User: The target is an IS110 family transposase from Hungatella xylanolytica.

Target sequence: MKEKNRLPLNAFFVGIDIASRIHVISALDFNQQFFIKMKPVENTQEGAVLLESLIVDVLTANHQFKYVVIGMESTGFYGVHLANFLSSSELLTPFSVRVYCLNPKEVKKLQEILQ

Starting nanobody, numbered sequentially along the chain: QVQLVESGGGLVQAGGSLRLSCAASRSIISRYIVGWYRQAPGKQRELVADIYLSGLTNYADSVKGRFTIARDNAKNTAYLQMNSLKPEDTAVYYCNALPLRPSSDDLWGQGTQVTVSS

Reply: All structures and effects on binding described here are computed predictions, not measurements.

User: What does the first step, P102I in the nanobody's CDR3, do?

Reply: It is predicted to diminish binding. P102 rests against target Q33 and F35, while the isoleucine variant cannot be placed reliably. Proline's ring may hold the loop in a shape suited to this patch. P102 stays.

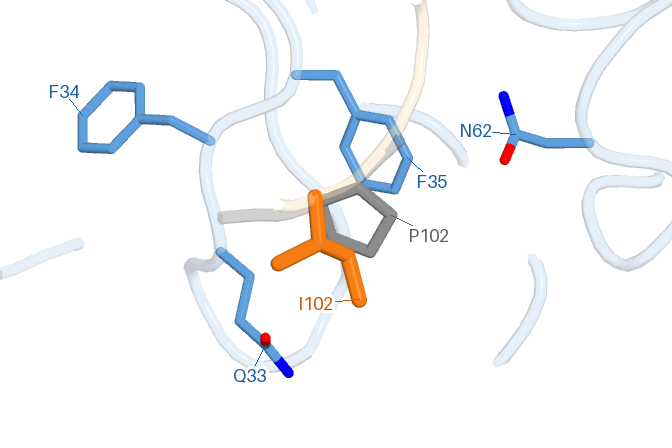
P102I near target Q33, F34, F35 and N62, with the old side chain gray, the new one orange and target residues blue. Each close-up shows one of several predicted models, with close polar atoms joined by dashes; the text follows the consensus of the predictions, so the two can differ.

User: What about Y52M in CDR2 with S103F in CDR3?

Reply: This is a far poorer predicted binder, so the starting design stays. Y52 lies across target L50, S53, L54 and D57, and S103 hydrogen-bonds to target Q33 and the F34 backbone. The variant's contacts are uncertain. Losing either the broad ring or the small polar serine could be responsible.

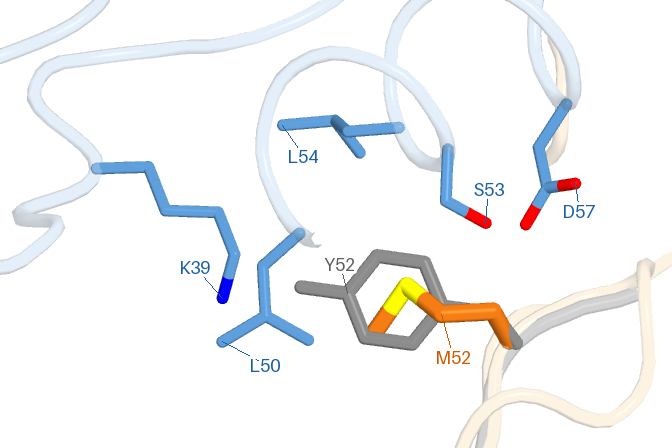
Y52M overlaid on the earlier pose, with target L50, S53, L54 and D57.

User: And R31L in CDR1, with L53N and L56V in CDR2?

Reply: Together they are predicted to boost binding. R31 has no stable contact, whereas L31 grazes target A61. N53 keeps the backbone hydrogen bond to target D57, and binder position 56 trades target V49 and L50 for S53. Nearby, binder S54 swaps its bond to target S53 for a backbone bond to D57, while binder S103 loses its bond to target F34. CDR2 may sit better on the helix, though no single change can take the credit. All three carry forward in the best design so far.

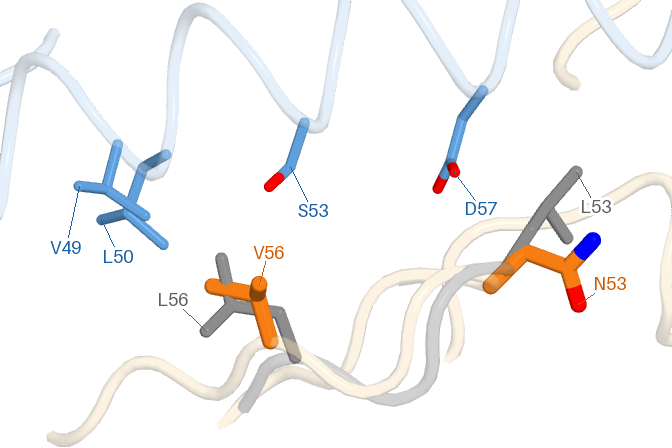
L56V and L53N with target V49, L50, S53 and D57.

User: How does L100Y in CDR3 fare on that design?

Reply: It is predicted to diminish binding sharply and is dropped. L100 nestles against target D57, V58 and A61, its backbone hydrogen-bonded to N62. Tyrosine yields no dependable arrangement, perhaps because its ring is too bulky for this end of the helix.

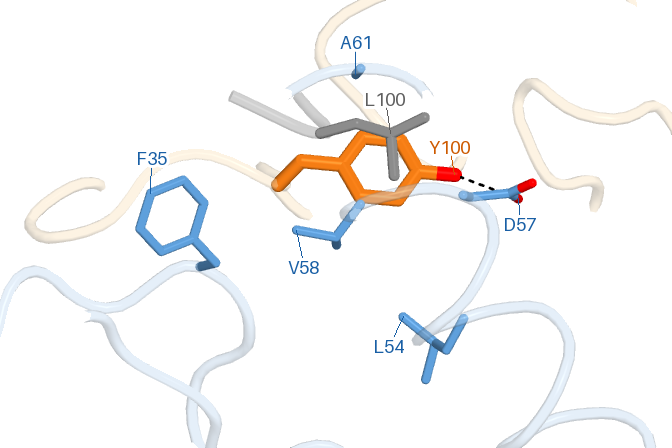
L100Y with target F35, L54, D57, V58 and A61.

User: What happens with Y52M, L100I and R101F?

Reply: They make a much poorer predicted binder, and none is kept. They alter both Y52 and L100, which lie on the target helix, and R101, which hydrogen-bonds to the backbone of target A61. Phenylalanine's side chain cannot donate that bond, but the new complex is uncertain and the causes cannot be separated.

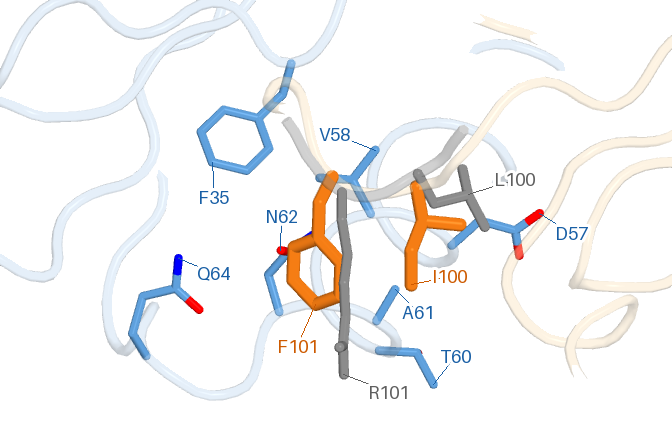
L100I and R101F overlaid on the earlier pose, with target D57, V58, A61 and N62.

User: What about changing the binder with L31Y, S54E and V56P?

Reply: The set is predicted to diminish binding greatly and is discarded. The original residues touch target A61, D57 and S53, respectively, and their replacements have no trustworthy placement. Glutamate might be repelled by D57, or proline might distort CDR2.

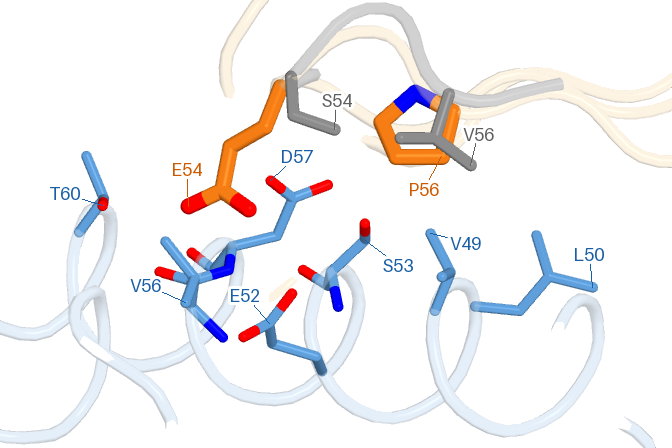
V56P and S54E overlaid on the earlier pose, with target V49, E52, S53 and D57.

User: And L31T, Y52R and S54I?

Reply: This too is a far poorer predicted binder than the best design so far. L31's light touch on target A61, Y52's packing and S54's bond to target D57 give way to an unresolved interface. Putting charged arginine against target L50 and L54 is one plausible cost.

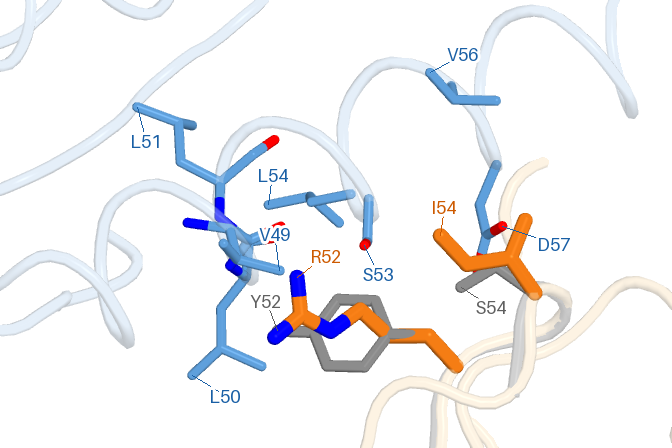
Y52R and S54I overlaid on the earlier pose, with target L50, S53, L54 and D57.

User: What do S54H and T57M in CDR2 do?

Reply: They leave predicted binding about the same. H54 retains the backbone bond to target D57 and adds packing and further hydrogen bonding there. Binder T57 brushes target L50, while M57 has no lasting contact. Gain and loss may cancel, or both may matter little. Neither change is adopted.

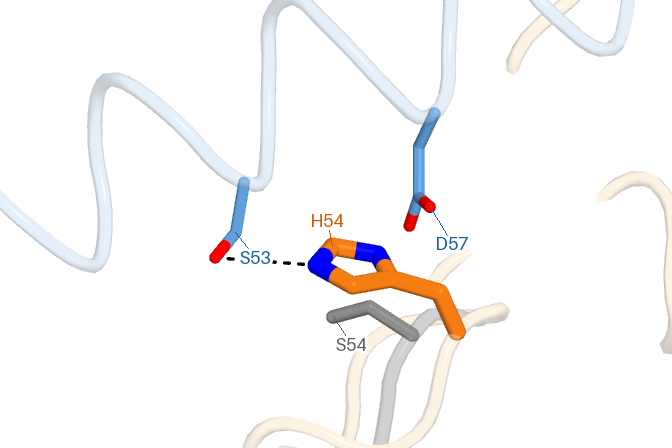
S54H with target S53 and D57.

User: How about N53D alone?

Reply: It is predicted to diminish binding severely, so N53 stays. Its backbone hydrogen-bonds to target D57, whereas the aspartate variant finds no convincing position. The two side chains are nearly the same size, which points to repulsion between the new negative charge and D57.

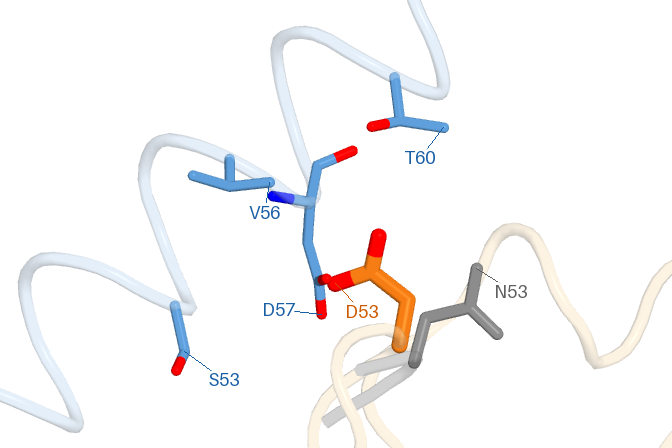
N53D overlaid on the earlier pose, with target S53, V56, D57 and T60.

User: And L100F?

Reply: The variant is a much poorer predicted binder. Leucine's fit against target D57, V58 and A61 has no reliable counterpart with phenylalanine. Since tyrosine fares similarly, the aromatic ring is a likelier problem than the hydroxyl. L100 remains.

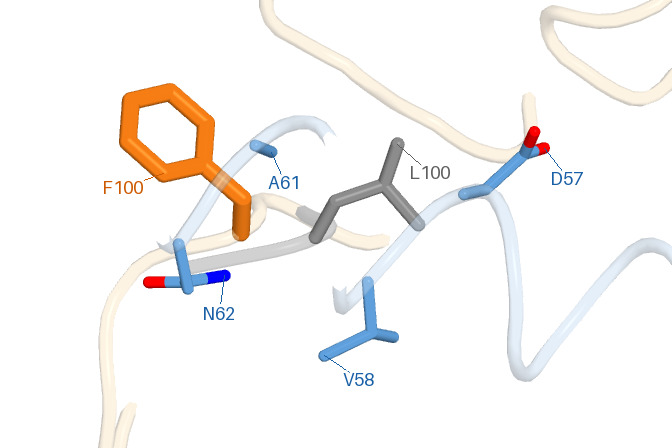
L100F with target D57, V58, A61 and N62.

User: What does S54T do?

Reply: It is predicted to boost binding greatly. T54 keeps serine's backbone bond to target D57, adds a hydrogen bond to target S53, and packs against target S53 and V56. Binder N53 now also leans on D57. Threonine's extra methyl group probably fills space along the helix while orienting the hydroxyl. This becomes the best design so far.

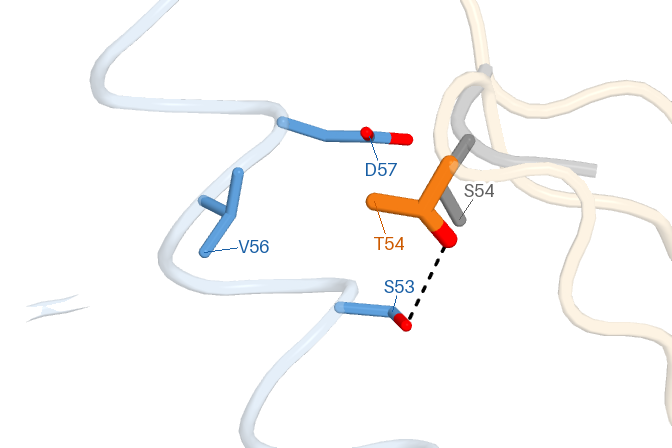
S54T with target S53, V56 and D57.

User: What about I33V in CDR1 with N53F?

Reply: The pair gives a far poorer predicted binder and is set aside. I33 just reaches target L54 and D57, and N53 both bonds to and rests on D57. The new contacts cannot be assigned. A large nonpolar ring may sit badly beside that carboxylate, though I33V could contribute.

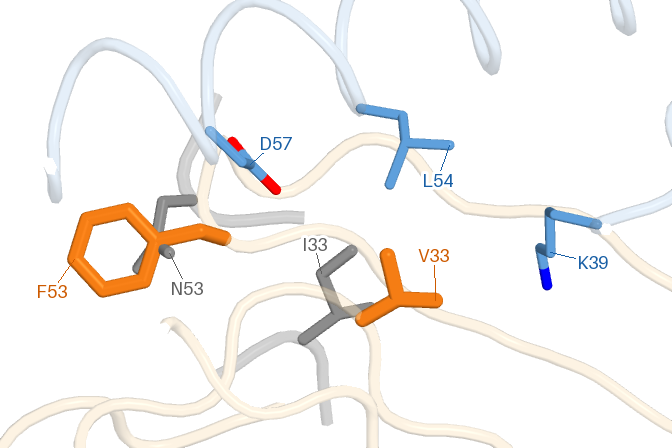
N53F and I33V with target K39, L54 and D57.

User: How do Y52L and R101E fare?

Reply: They are predicted to diminish binding steeply and are not retained. No credible complex emerges. Leucine may cover target L50 through D57 less well than tyrosine, and glutamate cannot replace arginine as a hydrogen-bond donor to the target A61 backbone.

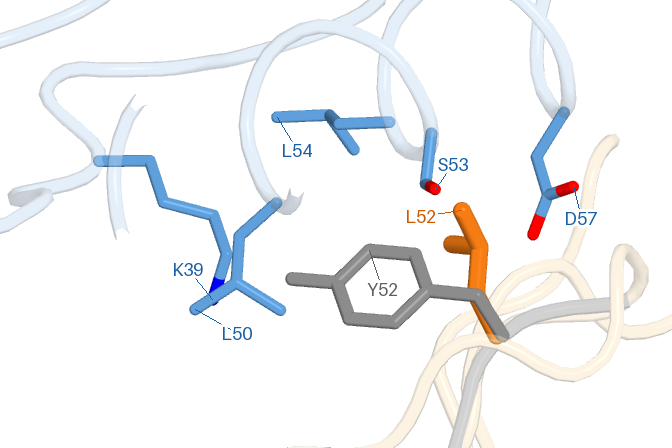
Y52L overlaid on the earlier pose, with target L50, S53, L54 and D57.

User: And T54Y?

Reply: This is a much poorer predicted binder, so T54 stays. Threonine fits against target S53, V56 and D57, while the tyrosine variant's placement is doubtful. Histidine appears tolerated here, so a ring is not necessarily excluded, but tyrosine may be too long and probably forfeits threonine's close fit.

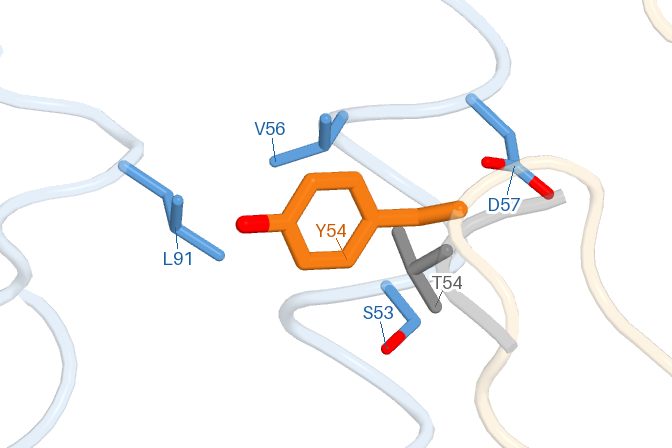
T54Y with target S53, V56, D57 and L91.

User: What about N53L, T54S and V56L in CDR2?

Reply: They are predicted to diminish binding greatly and are dropped. They restore the starting CDR2, replacing residues that touch target V49, S53, V56 and D57, and leave the interface undefined. Undoing S54T could explain much of the loss, given its effect alone.

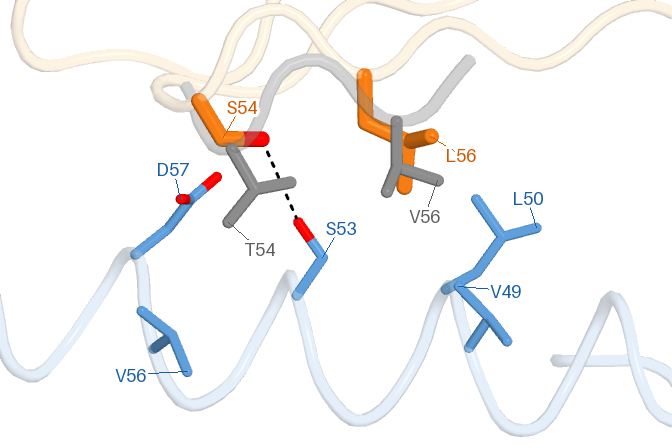
T54S and V56L with target V49, L50, S53, V56 and D57.

User: What do I28D in CDR1 and L98Q in CDR3 do?

Reply: They make a better predicted binder, and both are kept. L98 only packs against target K39, whereas Q98 hydrogen-bonds to it, an amide oxygen being a natural partner for lysine. Position 28 has no persistent contact either way. The new bond is a plausible explanation, but an indirect effect of D28 remains possible.

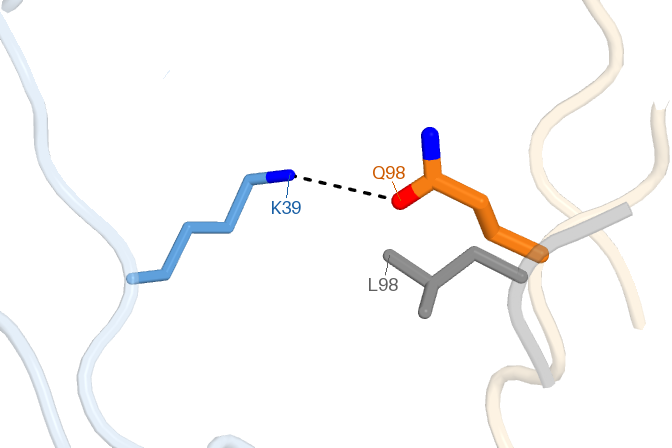
L98Q with target K39.

User: Which design is best overall?

Reply: The one carrying I28D, R31L, L53N, S54T, L56V and L98Q. It is a far better predicted binder than the start, with a confidently modelled interface.

Its sequence: QVQLVESGGGLVQAGGSLRLSCAASRSDISLYIVGWYRQAPGKQRELVADIYNTGVTNYADSVKGRFTIARDNAKNTAYLQMNSLKPEDTAVYYCNAQPLRPSSDDLWGQGTQVTVSS

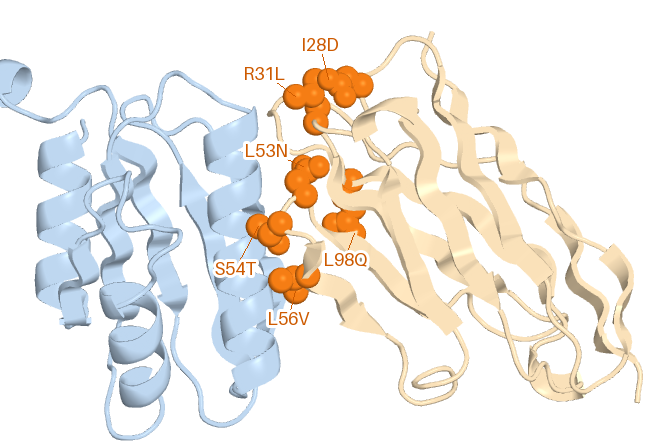
The whole final complex, with the target pale blue, the binder pale orange and side chains that differ from the start as orange spheres.

User: What does this target want from a binder?

Reply: The predictions favor a close fit along the target helix from V49 to A61, centered on S53 and D57. In the binder's CDR2, that means a broad aromatic Y52, a neutral N53 bonding through its backbone, a compact V56 and, most clearly, T54 with both a hydroxyl and a methyl group. In CDR3, they favor aliphatic L100 at the helix end, P102 against target Q33 and F35, a donor such as R101 for the target A61 backbone, and an acceptor such as Q98 for target K39. Support for binder positions 52, 56, 98 and 101 comes only from combined changes.

They disfavor negative charge at binder position 53, phenylalanine or tyrosine at 100, tyrosine at 54 and isoleucine at 102, along with every tested combination that replaces Y52.